Let's begin with the starting design, a 71-residue minibinder, and how it sits on its target, a carrier domain-containing protein from a Clostridiales bacterium.

Here is the target: MTRRELMERICEITREATGAALSETESLKESGLDSLALVTVIAGIEERFGFFFRDDDLDPERLTTLEALAEITEKYI

And here is the starting binder: PEISEEEVERYYPELADFVKRRGFRREFYRESFGPGVAEEREEEEEEELIEAVAERLLKILERFMAAFAAQ

This is the structural model for those sequences.
């Protein structure tokens, strides 16, 4: 799966979980995700791809953009 | 506690409900929350697994809320 394909899947998961449309150029917070919404997106990714993020990867200062979220997700798939 | 009782009461039901509505995948979560959670009937096991998953999500939520408040 390419980075672009992964990012598209994450956008789908986000819309299903929260209704928000993610931007490749804006932060997740600027796209309208609050803390609760971001947690539900994380859970959605875990269930869709069949893994659990390690605590070291669940860093709110790192999980700031769609690309960052995809980069971290790639470690598991 | 880092998250108030009011925040737990507010967010825990929402997280538990989110897990249930997503078509809860028991075998996926059982690998992480394992046989130590339930050995009873399927209904009790499912409830305990949902609670364990919601608790994990609540701990993640605490971390993110603290970081967002710092900014």
């Amino acid at each position: 799966m390419t980075r672009r394909e992964l990012m598209e899947r994450i956008c789908e998961i986000t819309r299903e979980a929260t209704g928000a449309a993610l931007s490749e150029t804006e932060s997740l917070k600027e796209s309208g995700l609050d803390s609760l919404a971001l947690v539900t997106v994380i859970a959605g990714i875990e269930e869709r791809f069949g893994f659990f993020f390690r605590d070291d990867d669940l860093d709110p200062e790192r999980l700031t953009t769609l690309e960052a979220l995809a980069e971290i997700t790639e470690k598991y798939i | 506690p880092e998250i108030s009782e009011e925040e737990v009461e507010r967010y825990y039901p929402e997280l538990a409900d989110f897990v249930k509505r997503r078509g809860f995948r028991r075998e996926f979560y059982r690998e992480s929350f394992g046989p130590g959670v339930a050995e009873e009937r399927e209904e009790e096991e499912e409830e305990e697994l949902i609670e364990a998953v919601a608790e994990r999500l609540l701990k993640i939520l605490e971390r993110f809320m603290a970081a967002f408040a710092a900014q």

Every complex we will see is a model, and every binding outcome is a prediction drawn from such models, with nothing measured.

The binder uses three helices. On the first, Y11 and L15 rest against the target's L36, and F18 against its T40. The second gathers F28, Y29, S32 and F33 around the target's F52. The third lays L57, I60, L61 and F64 along a largely hydrophobic stretch that includes the target's V39, L58 and P60, while R56 and R63 add polar bonds.

All substitutions are in the binder. We compare each mutant with the best design so far, which I'll call the reference.

## Mutant 1: F18W

We start on helix 1 with F18W, where the phenylalanine lies against the target's T40. The predicted verdict is inconsequential. The tryptophan settles on the target's A43 instead, and the binder's Y29 picks up a hydrogen bond to target E47. The larger ring seems to trade one contact for another, and we keep our reference.

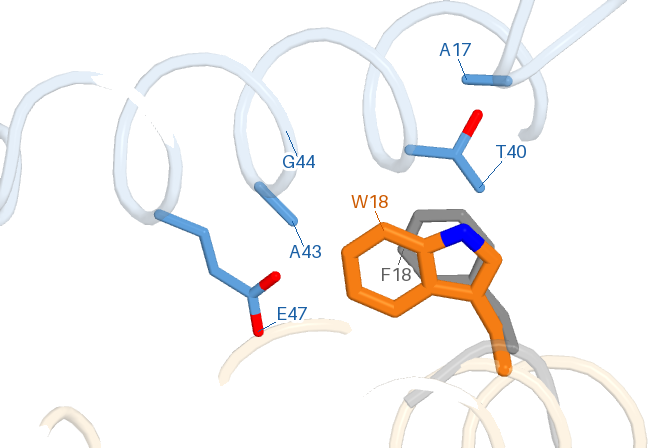
F18W near target A17, T40 and A43, with the old side chain gray, the new one orange and target residues blue. Only one of the repeated predictions is pictured each time, with dashes for its possible hydrogen bonds; some don't hold up in repeat predictions, and the text doesn't count them.

## Mutant 2: Y29W and S32R

Next come Y29W and S32R, at helix 2 positions that both touch the target's F52. With the pair in place, the binder is predicted to bind about as before. Both new side chains still meet F52, while the binder's R56 loses its hydrogen bond to the backbone of target F53. We can't tell yet whether both substitutions are neutral or they cancel, and neither is kept.

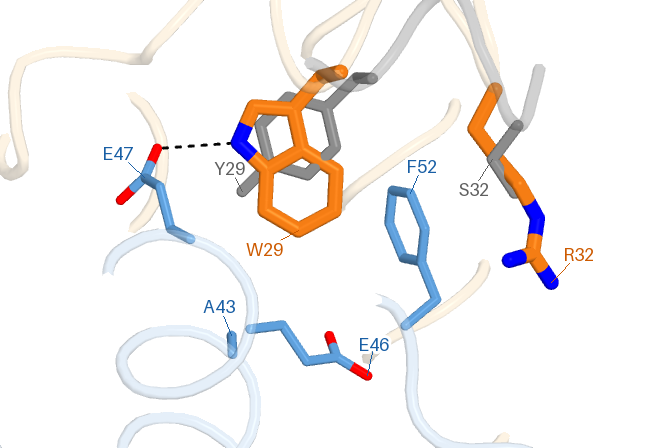
Y29W and S32R beside target E46, E47 and F52.

## Mutant 3: M65I

M65I changes a helix 3 methionine that only grazes the target's S35. Relative to the reference, it leaves the computed association essentially unaltered. Isoleucine grazes S35 too, so this position probably contributes little. The binder's R56 again loses its backbone hydrogen bond, at no evident cost. The reference stays.

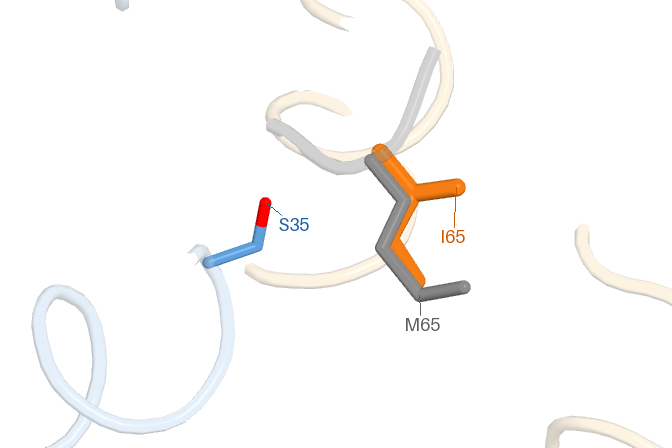
M65I next to target S35.

## Mutant 4: R22S and Y29W

Now we combine R22S, at a loop arginine that brushes the target's G44 and E47, with Y29W, at the tyrosine on target F52. In the model, binding appears unaffected. Serine still brushes E47 and tryptophan still covers F52, though the binder's R25 comes off E47. Little seems to have changed overall, and we leave both behind.

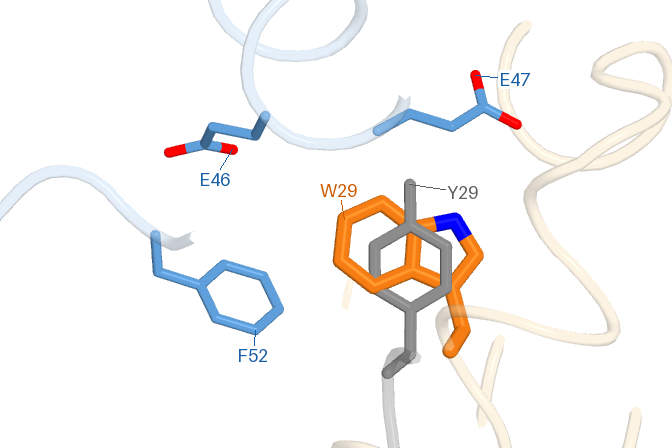
Y29W with target E46, E47 and F52.

## Mutant 5: F68I

Near the end of helix 3, F68I replaces a ring that leans on the target's K29 and D34. The prediction comes back neutral. Isoleucine gives up those contacts and just reaches target S35, while the binder's F64 gains target V39. An aromatic ring looks optional at this polar edge, and the reference is unchanged.

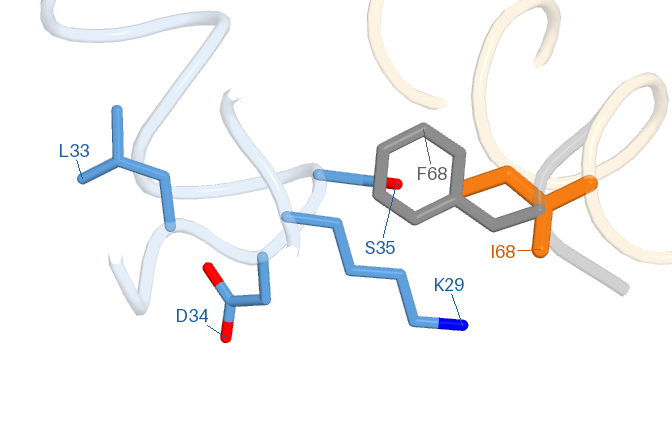
F68I near target K29, D34 and S35.

## Mutant 6: F28Y and F64L

F28Y and F64L alter two well-connected rings. F28 spans the target's E46, E47 and G50 through F52, and F64 sits among its L38, I42, P60 and L63. With both substitutions, the binder is expected to hold on much as before. Yet Y28 retains only G50, and L64 only L38 and P60. The binder's F24 now meets target A43 and E47, which may compensate. Neither substitution goes forward.

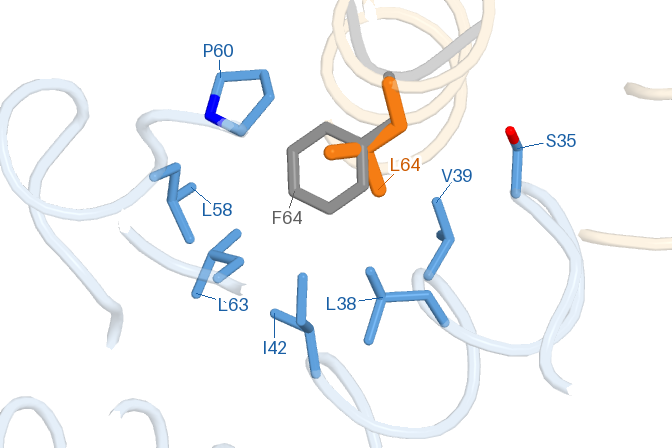
F64L among target L38, I42, P60 and L63.

## Mutant 7: R22L

R22L returns us to the loop arginine and its faint contact with the target's G44 and E47. Against the reference, the predicted association is about level. Leucine finds no lasting partner, but the binder's R25 forms a salt bridge with E47 and its F18 reaches target A17. In this design R22 apparently has little to lose. We keep the reference.

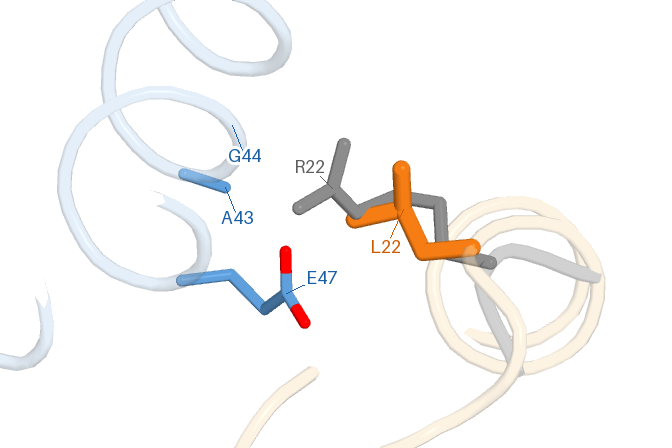
R22L near target A43, G44 and E47.

## Mutant 8: R22Y and A67E

R22Y changes that same lightly engaged arginine, and A67E changes a helix 3 alanine on the target's P60. The modeled pair appears to make no real difference. Tyrosine lies against target E16, A17 and G44. Glutamate keeps P60 but brings its negative charge close to target E61. Added packing and repulsion could be offsetting each other, and neither substitution is retained.

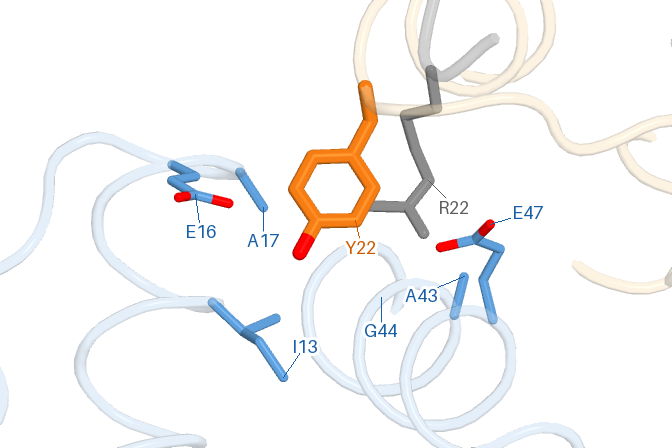
R22Y with target E16, A17 and G44.

## Mutant 9: R63L

On helix 3, R63L removes an arginine that hydrogen-bonds to the backbone of the target's D55 and L58 and rests on its P60. The computed effect is negligible. Leucine cannot make those bonds, and it only skims L58 and P60. Perhaps the bonds gain little over bonds to water, or new packing by the binder's Y29 and F64 makes up for them. The reference stands.

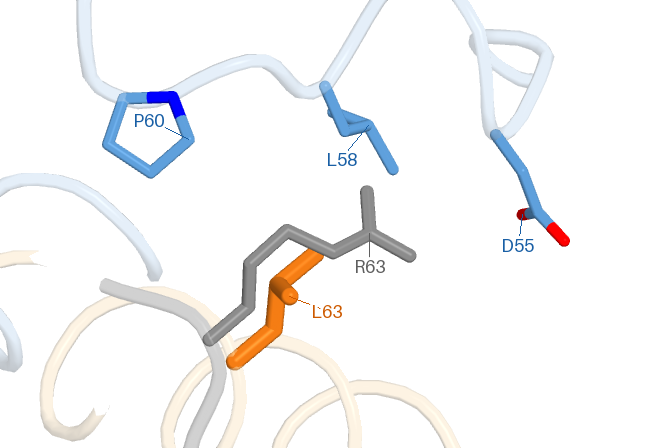
R63L beside target D55, L58 and P60.

## Mutant 10: F28Y and R56E

Here F28Y, at the ring spanning the target's E46, E47 and F52, joins R56E. That helix 3 arginine makes a salt bridge with target E46 and a hydrogen bond to the backbone of target F53. With both present, the binder is predicted to bind far more loosely. No reliable pose emerges, so we have no new contacts to read. Because F28Y was tolerated in mutant 6, I suspect R56E, which would set a negative charge against E46. We discard the pair.

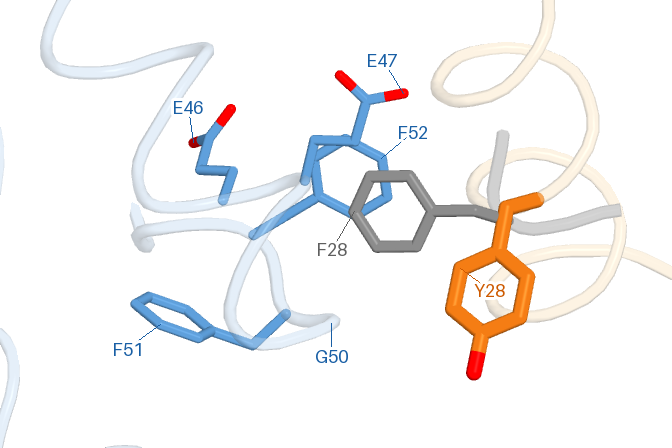
F28Y laid onto the earlier design's pose, near target E46, E47 and F52.

## Mutant 11: S32R

Now we take S32R alone, replacing the serine that touches the target's F52. Relative to the reference, it strengthens the predicted association. Arginine also lies on F52, where its long chain and flat, charged tip could suit an aromatic ring. The binder's Y29 gains packing and a hydrogen bond with target E47, and its F18 reaches target A17. In hindsight, Y29W may have masked this benefit in mutant 2. S32R becomes our reference.

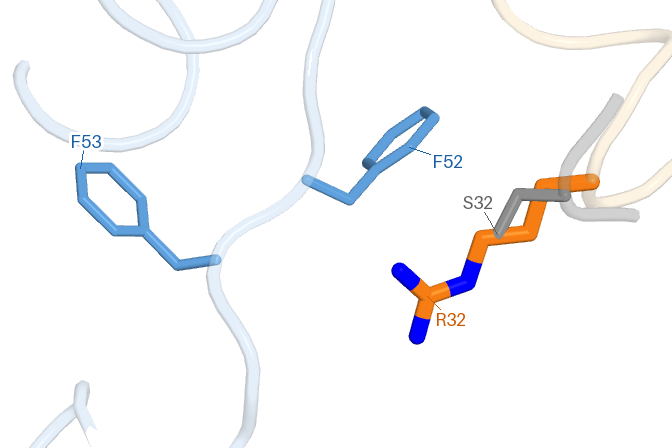
S32R beside target F52 and F53.

## Mutant 12: F33A and R56W

F33A trims a helix 2 ring that contacts the target's F52, and R56W replaces the arginine paired with target E46. In the model, this combination appears to impair binding severely. The binder has no trustworthy placement. Tryptophan cannot form the salt bridge and alanine offers much less surface, so either could contribute. We stay with the S32R design.

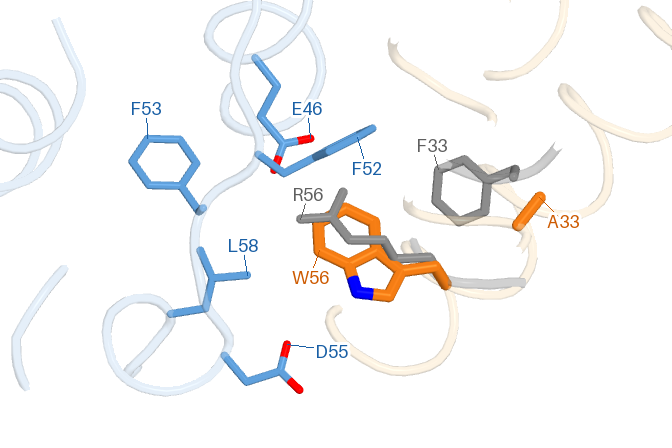
R56W and F33A near target E46, F52 and F53.

## Mutant 13: R21L and R56S

R21L changes a helix 1 arginine with no persistent target contact, while R56S shortens the partner of target E46. The predicted verdict is strongly detrimental. Again the pose is uncertain, and we drop the pair. Glutamate, tryptophan and serine at 56 have each accompanied a large loss, which suggests the salt bridge matters, although none was tested alone.

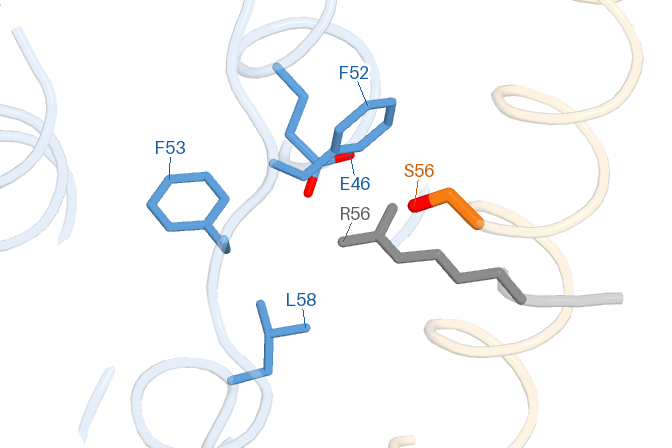
R56S near target E46, F52 and F53.

## Mutant 14: F64Y

F64Y adds a hydroxyl to the ring nestled among the target's L38, I42, L58, P60 and L63. With tyrosine there, predicted binding stays about where it was. The backbone hydrogen bond from this position to target S35 persists. Tyrosine adds one to the backbone of L58 but loses I42 and L63, plausibly an even trade of packing for a polar bond. We keep F64.

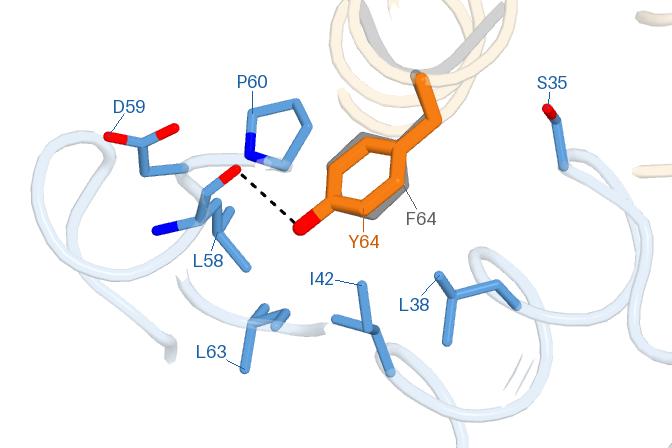
F64Y among target L38, I42, L58 and P60.

## Mutant 15: R25N and E31R

R25N replaces a loop arginine lying against the target's E47, and E31R reverses the charge of a helix 2 residue with no stable target contact. Compared with the reference, the predicted association is much stronger. Yet N25 makes no steady contact, and R31 merely brushes target G50.

So look at the neighbors. The binder's R21 now forms a salt bridge with E47, and its R22, which pairs with E47 in the S32R design, switches to target E16. The binder's F18 adds target A43, while its F33 leaves target F52. The gain may come from better-arranged charges along this acidic face, but we can't credit either substitution separately. Both join S32R in the new reference.

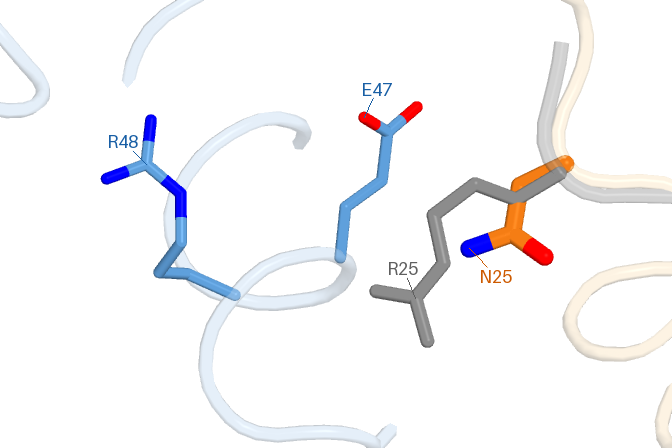
R25N near target E47 and R48.

## Mutant 16: F28H

F28H puts a smaller, more polar ring against the target's E46, E47 and G50 through F52. The modeled mutant appears to bind about as well as the reference. Histidine preserves those contacts except F51, and the binder's R63 gains a salt bridge with target D55. This site seems to accept different flat rings. We retain F28.

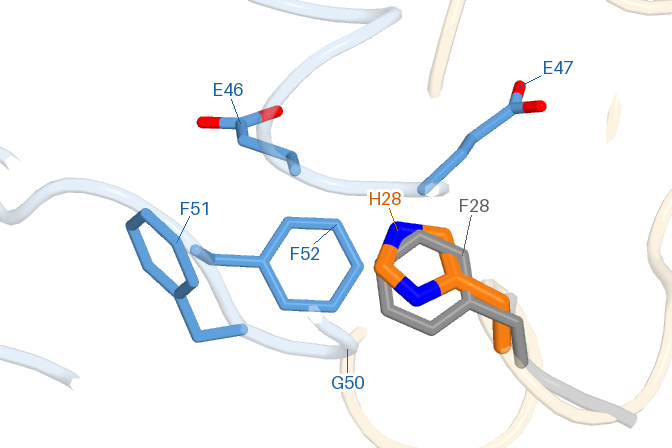
F28H beside target E46, E47, G50 and F52.

## Mutant 17: F18W

We revisit F18W, now that the phenylalanine touches the target's A17, T40 and A43. The predicted verdict is detrimental. Tryptophan keeps T40 and A43 but exchanges A17 for target G44. The same substitution was neutral in the starting design, so perhaps phenylalanine now has a fit that the bulkier ring disturbs. F18 stays.

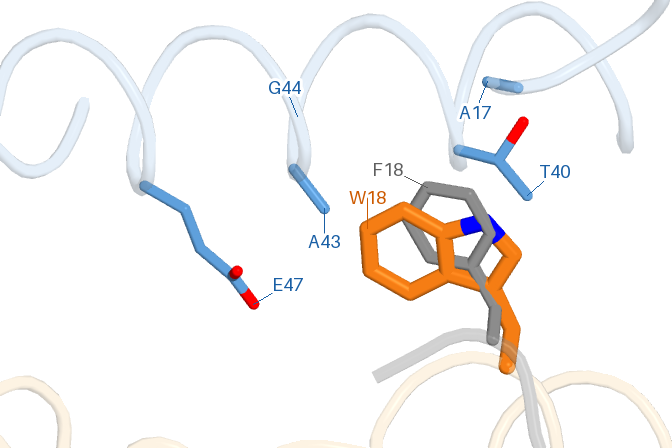
F18W among target A17, T40, A43 and G44.

## Mutant 18: Y29W

Y29W, on its own this time, replaces a tyrosine that hydrogen-bonds to the target's E47 and lies against E47 and F52. With tryptophan in place, the binder is expected to bind much more loosely. Those contacts all survive. The binder's R56 loses its bond to the backbone of target F53, but that also happened without penalty in mutants 2 and 3. The contacts don't explain a drop this large, and we keep Y29.

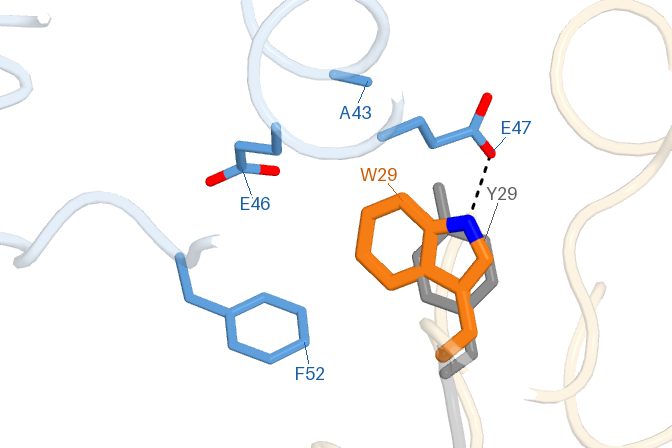
Y29W beside target E46, E47 and F52.

## Mutant 19: E51P

E51P changes a helix 3 glutamate that has no regular contact with the target. Relative to the reference, it greatly weakens the predicted association. Proline has no steady contact either, but the binder's R22 loses its salt bridge with target E16. Proline lacks the backbone NH that a helix needs, so it may distort the helix carrying R56 and F64. We don't keep it.

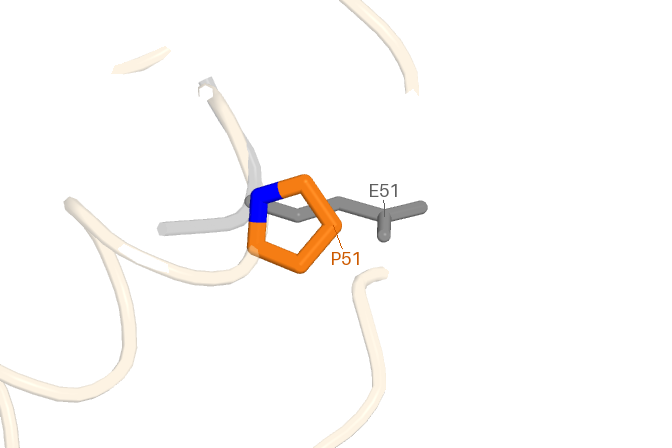
E51P, with no target residue close enough to be drawn.

That leaves mutant 15 as the best design overall. It carries R25N, E31R and S32R, has a confidently modeled interface, and is predicted to bind far better than the start.

Here is its sequence: PEISEEEVERYYPELADFVKRRGFNREFYRRRFGPGVAEEREEEEEEELIEAVAERLLKILERFMAAFAAQ

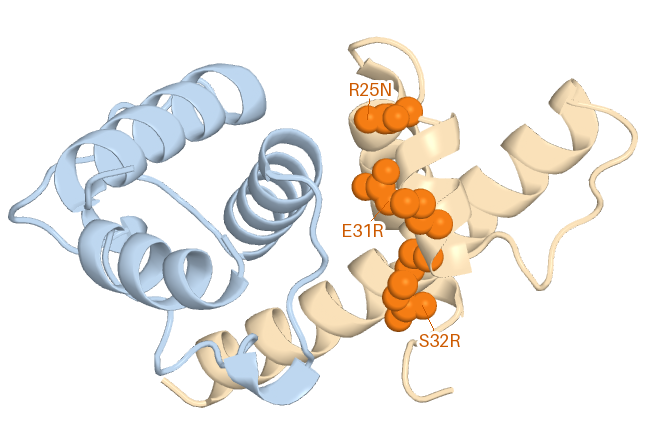
The whole final complex, with the target pale blue, the binder pale orange and side chains that differ from the start as orange spheres.

So what does this target want? The predictions favor a hydrophobic center bordered by positive charge. The binder's L57, I60, L61 and F64 cover the surface around target V39, L58 and P60, and its Y11 and L15 cover target L36. Of these, only position 64 was varied, and it tolerates tyrosine and, in a paired mutant, leucine.

Around the target's E47 and F52, the models favor a ring at binder position 28, tyrosine at 29 and arginine at 32, with N25 and R31 taken together. Phenylalanine suits position 18. Binder arginines answer the target's glutamates: R21 pairs with E47, R22 with E16 and, apparently most important, R56 with E46. Binder positions 63, 65 and 68 look more forgiving.

The predictions argue against replacing R56, putting tryptophan at 18 or 29 in the improved design, and placing proline within helix 3. And a substitution that looks neutral in one design deserves another test once its neighbors change.